Researcher: The target is an ArsR family transcriptional regulator from Anoxynatronum: MPHNSDNTTMIQLQQAADLLKAMGHPVRLCILKRLTDRGVTNVQQLQHCLSVPQSTVSQHLAVLRNAGIIQGQRQGLEIHYQIIHPQVPALIHQLQLSMNDDSSP

The starting design is a 68-residue minibinder: MSKEMEEKWEKLDELSEKFGDFVDEALKELEKAIEEGVSEEEIRERVDELAKMFLEMLKEMFKEAQKI

Backbone model:
Amino acid sequence: MPHNSDNTTMIQLQQAADLLKAMGHPVRLCILKRLTDRGVTNVQQLQHCLSVPQSTVSQHLAVLRNAGIIQGQRQGLEIHYQIIHPQVPALIHQLQLSMNDDSSP
Amino acid sequence: MSKEMEEKWEKLDELSEKFGDFVDEALKELEKAIEEGVSEEEIRERVDELAKMFLEMLKEMFKEAQKI
């Protein structure tokens, strides 16, 4: 069978793994939940809500930005962040639904 | 940052590192299975099982994040 099919599968698996690892931190999940709920936030709001030093928040934001999950835009003295990855909001919602319930039939 | 907060953040980093190690190991195992000629259908079944495990691990990290 063609190697192109195997190659495409491994590329897709690697991309999924990279996304999972970038999301896979309690602080980063919390950042992503706030962005999913609010659409936009800035570093000061994240520091206040998470009680985390600015350098730590910046490191986690850098991980999310480098993975293509969020984008920052400067507005005056602040940088405002938003989710730009099309699949991440749905993943966050799926995590929330699976925690709340279960469901039923 | 206080000593207690540093220990808290270190524990959260450990959870993330364990998750990343698990993801990396699963990818290596899938790659090996593909090289050994495991059928595409069986690979997909293994990926589905791994996705359920990843979801559970993300849920646990999300629960820890809510304690912040």

Where does it sit?

Modeller: Its two helices cover a largely nonpolar surface. The first runs from the target's Met10 and Leu13, past Leu20 and Lys21, to the Gly24–His25 loop and Pro26. The second reaches the target's Leu29, Leu95 and Met99. All structures and binding effects here come from computation, not measurement. Each design is compared with the best so far, the reference.

Researcher: Take L27S+E31L+I34Y. The binder's Leu27, Glu31 and Ile34 all touch the target's Met10, with Leu27 also on Leu13 and Gln14, and Ile34 on Asp6. Is affinity gained or lost?

Modeller: It loses predicted affinity. Leu31 and Tyr34 still meet Met10, but Ser27 only grazes the target's Ala17. Lost nonpolar packing at 27 is a plausible cause, though the changes come together.

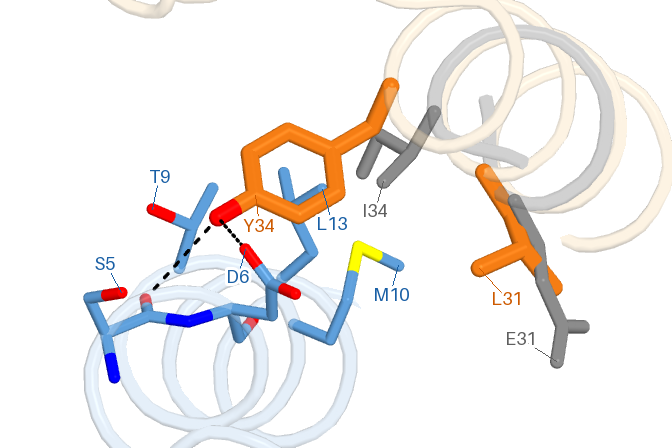
I34Y and E31L near the target's Asp6, Thr9 and Met10, with old side chains gray, new ones orange and target residues blue. Throughout, dashed lines are the polar contacts of just the one model drawn; some don't hold up in repeat predictions, and the text doesn't count them.

Researcher: Does binding rise with K59E+F62I+K63I? Both lysines touch the target's Met99, Lys59 also Ser98, and Phe62 lies against Leu29, Lys33, Leu95, Gln96 and Met99.

Modeller: No, predicted binding stays about flat. Glu59 hydrogen-bonds to Ser98, Ile63 has no lasting contact, and Ile62 keeps Leu29, Leu95 and Met99. Those greasy partners may be what matters most at 62.

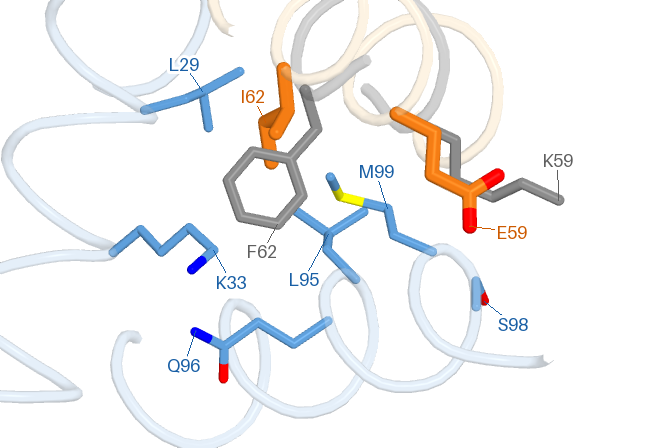
F62I and K59E near the target's Leu29, Leu95, Ser98 and Met99.

Researcher: Does F19G+L27F+E31R damage binding? Phe19 rests on the target's Leu20 and Gly24, while Leu27 and Glu31 share Met10.

Modeller: It does; modelled binding suffers. Gly19 loses its contacts, Phe27 keeps only Leu13 and Gln14, and Arg31 stays on Met10. Glycine probably leaves a gap and may loosen the helix.

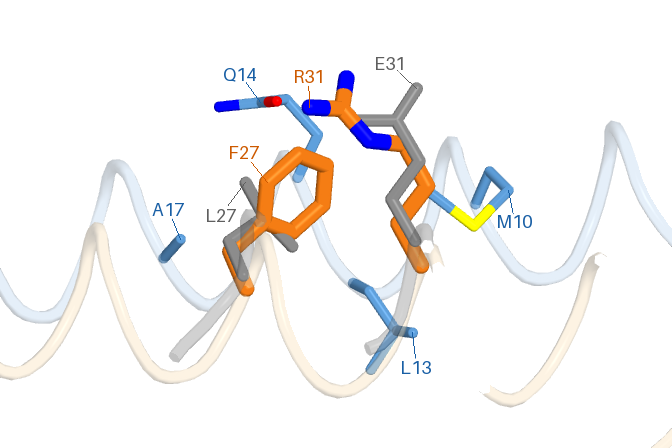
L27F and E31R near the target's Met10, Leu13 and Gln14.

Researcher: Gain or loss for F19Q+L30I+I34L? Besides Phe19, this replaces Leu30, on the target's Leu13, and Ile34, on Asp6 and Met10.

Modeller: A predicted loss. Ile30 and Leu34 keep those partners, but Gln19 finds no steady one. The other swaps are conservative, so suspicion falls on losing the ring over Leu20.

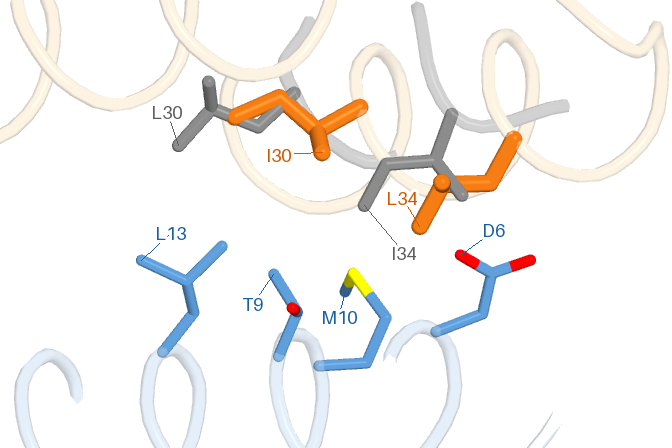
I34L and L30I near the target's Asp6, Met10 and Leu13.

Researcher: Met5 has no consistent target contact. Does M5R raise binding?

Modeller: No, the prediction is level. Arg5 just brushes the target's Ser51, apparently too peripheral to matter.

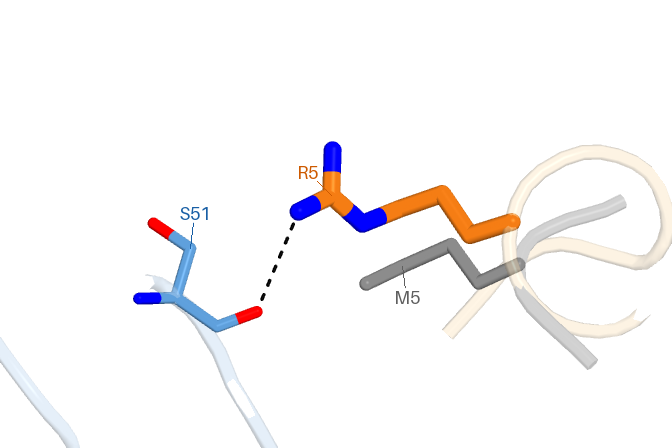
M5R near the target's Ser51.

Researcher: Is S16M+L58A+M61W harmful? Ser16 hydrogen-bonds to the backbone of the target's Gly24 and touches His25. Leu58 meets Leu29 and Leu95, and Met61 covers Gly24 to Pro26.

Modeller: Yes, predicted binding suffers badly, and the binder cannot be placed reliably. A lost hydrogen bond, a cavity at 58 or crowding at the loop could each contribute.

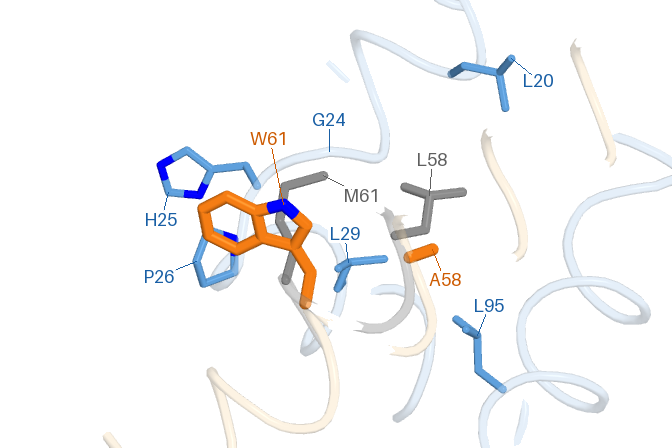
M61W and L58A near the target's Gly24, His25, Pro26, Leu29 and Leu95.

Researcher: Does F19Y+L58F+F62L gain or lose? Phe19 covers the target's Leu20 and Gly24, while Leu58 and Phe62 share Leu29 and Leu95.

Modeller: Neither, as modelled. Tyr19 keeps the ring's contacts, Phe58 extends to the target's Leu20, Met23 and Gly24, and Leu62 picks up Cys30 while leaving Lys33 and Gln96. These hydrophobic substitutes seem to fill the site comparably.

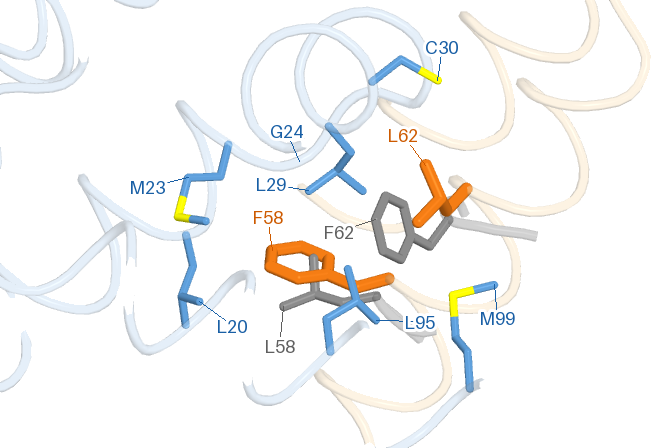
F62L and L58F near the target's Leu20, Met23, Leu29, Cys30 and Leu95.

Researcher: Does binding rise with L12A+L55P+I68L? Leu12 sits on the target's Pro26. Leu55 only skims Gln94 and Leu95, and Ile68 skims Val27 and Leu50.

Modeller: No, it is predicted to fall. Ala12 still meets Pro26, Leu68 lies on Pro26 and Val27, and Pro55 grazes Leu95. Those contacts explain little, but proline may distort the second helix.

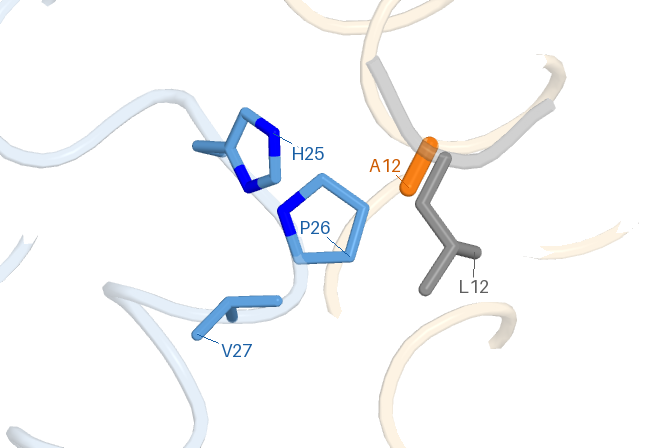
L12A near the target's His25, Pro26 and Val27.

Researcher: Does L12M alone, replacing that leucine on the target's Pro26, do damage?

Modeller: It doesn't; computed binding is stable. Met12 keeps Pro26 and adds Val27, so either nonpolar chain seems adequate.

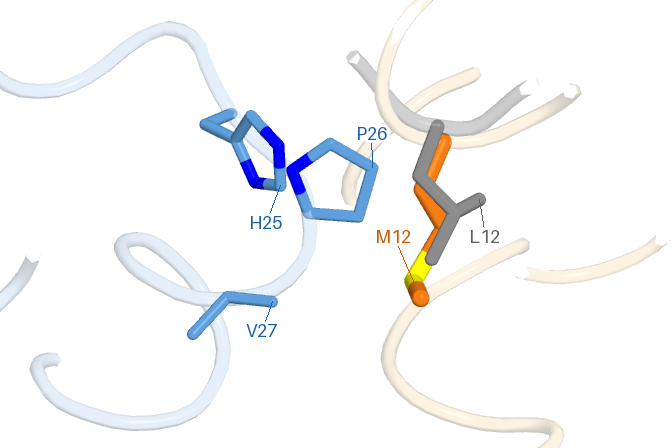
L12M near the target's Pro26 and Val27.

Researcher: What about affinity with S16Q+F19V+V23K? Ser16 and Phe19 meet at the target's Gly24, and Val23 touches Ala17 and Lys21.

Modeller: The predicted loss is large, with no dependable pose. Glutamine may crowd the loop, valine offers less surface than a ring, and Lys23 would bring like charge near the target's Lys21. Their shares can't be separated.

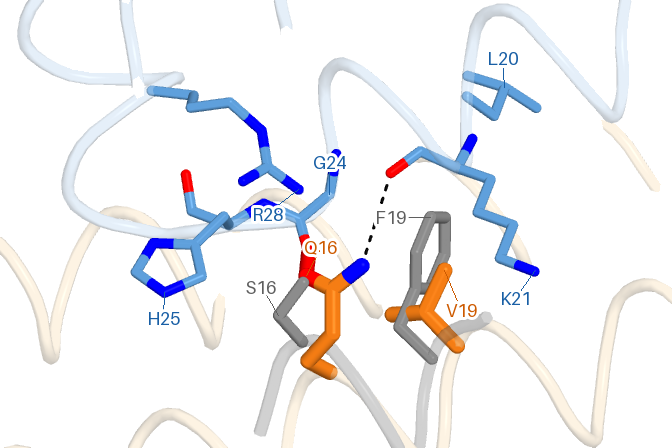
S16Q and F19V near the target's Leu20, Lys21, Gly24 and His25.

Researcher: Does L55F raise binding? The leucine hardly reaches the target's Gln94 and Leu95.

Modeller: Yes, predicted binding rises. Phe55 settles against the target's Leu91, Gln94, Leu95 and Ser98. The larger ring probably buries surface that leucine leaves open. This design becomes the reference.

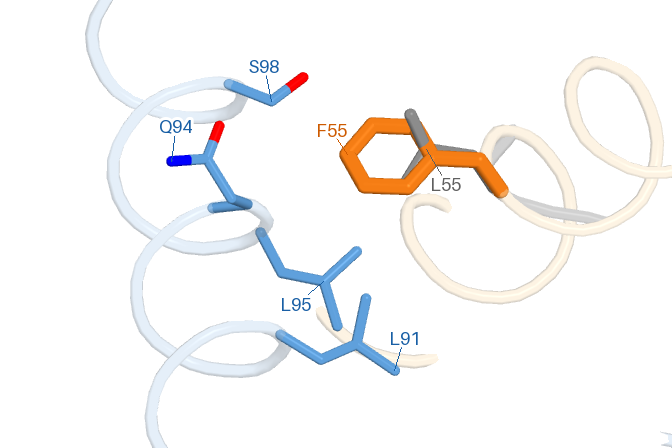
L55F near the target's Leu91, Gln94, Leu95 and Ser98.

Researcher: Does M1R+F55K+F62R hurt? Met1 has no stable contact, while Phe55 and Phe62 both lie on the target's Leu95 and its surroundings.

Modeller: It does, severely in the prediction, and no trustworthy pose emerges. Putting charges against this hydrophobic patch is the likely trouble.

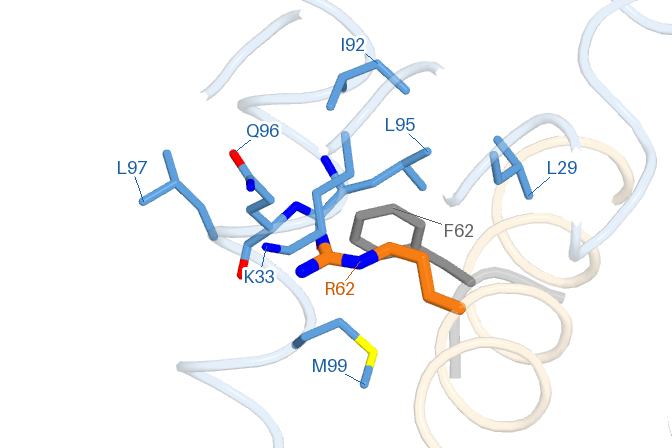
F62R, with the variant laid onto the earlier design's pose, near the target's Leu29, Lys33, Leu95 and Met99.

Researcher: Gain or loss for V23W+I34R+F62Y? Val23 touches the target's Ala17 and Lys21, Ile34 touches Asp6 and Met10, and Phe62 spans Leu29 to Met99.

Modeller: A large predicted loss, although Arg34 forms a salt bridge with Asp6 and Tyr62 keeps the same partners. Trp23 leaves Ala17, and the binder's Phe19 and Leu30 come off the target. Tryptophan may be wedging the first helix away.

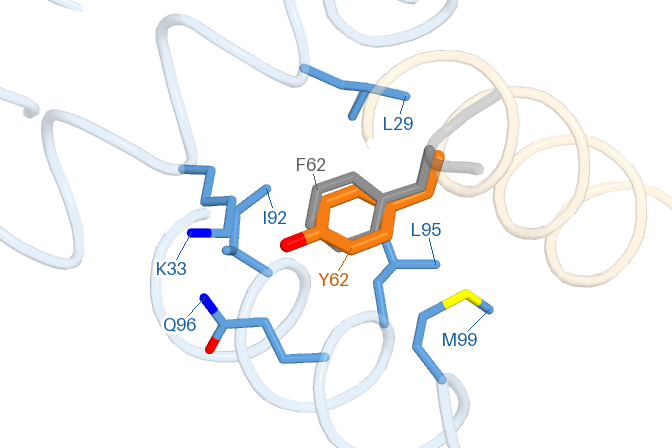
F62Y near the target's Leu29, Lys33, Leu95 and Met99.

Researcher: Phe54 rests on the target's Leu20. Does binding rise with F54L?

Modeller: No, it stays roughly flat in the model. Leu54 scarcely reaches Leu20, suggesting that this contact contributes little.

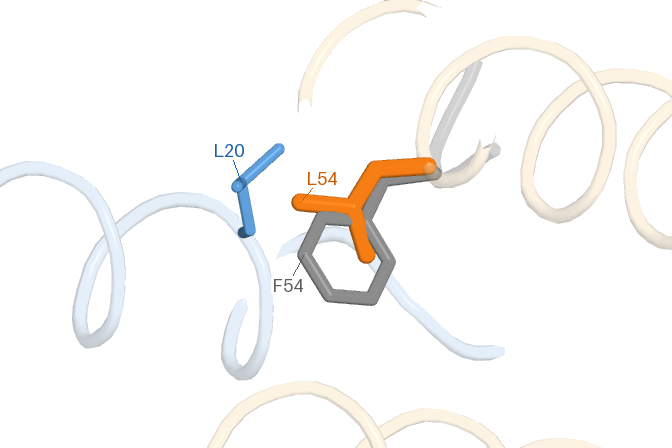
F54L near the target's Leu20.

Researcher: Does S16L damage binding? It replaces the serine that touches the target's His25 and hydrogen-bonds to Gly24.

Modeller: It does; predicted binding drops sharply. Leu16 touches both residues but cannot make that hydrogen bond. The binder's Phe19 also loses Gly24, and its Asp24 loses packing against Lys21. This single change suggests that the loop needs a small polar partner, consistent with the methionine and glutamine designs.

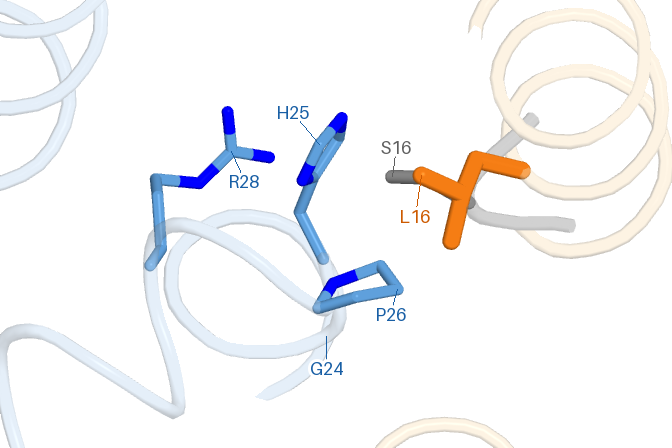
S16L near the target's Gly24, His25 and Pro26.

Researcher: Does M61L+F62L+A65G gain or lose? Met61 covers the target's Gly24 to Pro26, Phe62 spans Leu29 to Met99, and Ala65 touches Pro26 and Cys30.

Modeller: It gains predicted affinity and becomes the reference. Leu61 trades His25 for Leu29, Leu62 meets Leu29, Cys30 and Met99, and Gly65 only brushes its old partners. Smaller side chains may let the helix seat better, but no change can be credited alone.

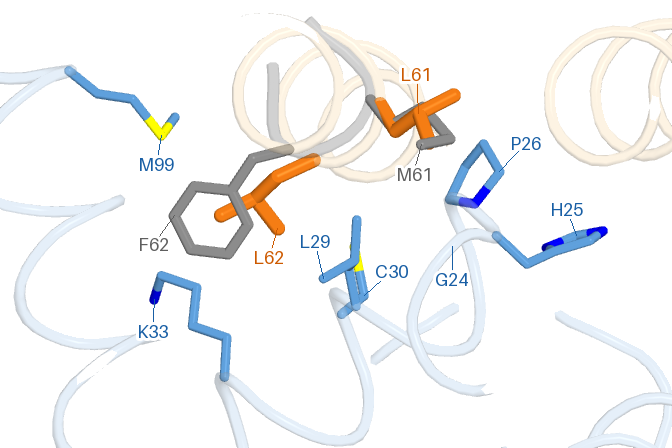
F62L and M61L near the target's Gly24, Pro26, Leu29, Cys30 and Met99.

Researcher: Which design is best overall?

Modeller: That one, carrying L55F+M61L+F62L+A65G: MSKEMEEKWEKLDELSEKFGDFVDEALKELEKAIEEGVSEEEIRERVDELAKMFFEMLKELLKEGQKI

It is predicted to bind better than the start, with a confidently modelled interface.

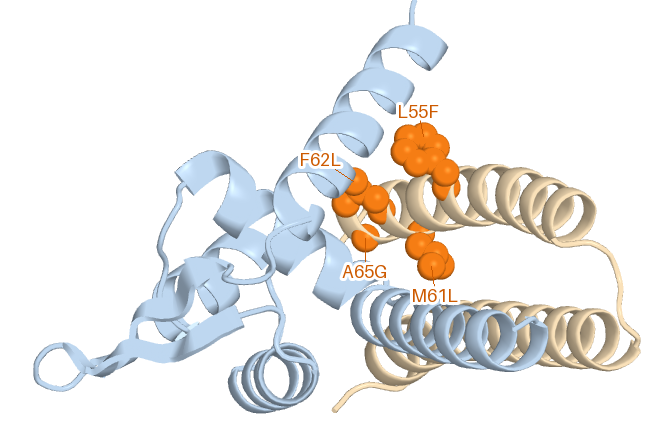
The final complex, with the target pale blue, the binder pale orange and side chains that differ from the start as orange spheres.

Researcher: What does this target want from a binder?

Modeller: The clearest preferences in the predictions are Ser16, hydrogen-bonded to the target's Gly24 backbone, and Phe55, against its Leu91 and Leu95. Evidence from combined changes favors an aromatic ring at binder position 19, a compact residue at 23, leucine at 27, and hydrophobic side chains at 58, 61 and 62 around the target's Leu29. The binder's Asp13 hydrogen bond to His25 and Asp24 salt bridge to Lys21 are present in both the starting and final designs, but go untested. Positions 5, 12 and 54 tolerate the single swaps tried.

The predictions argue against bulk at 16 and, less directly, against bulk or positive charge at 23, charges at 55 and 62, and proline in the second helix. Extra contacts alone don't guarantee a predicted gain.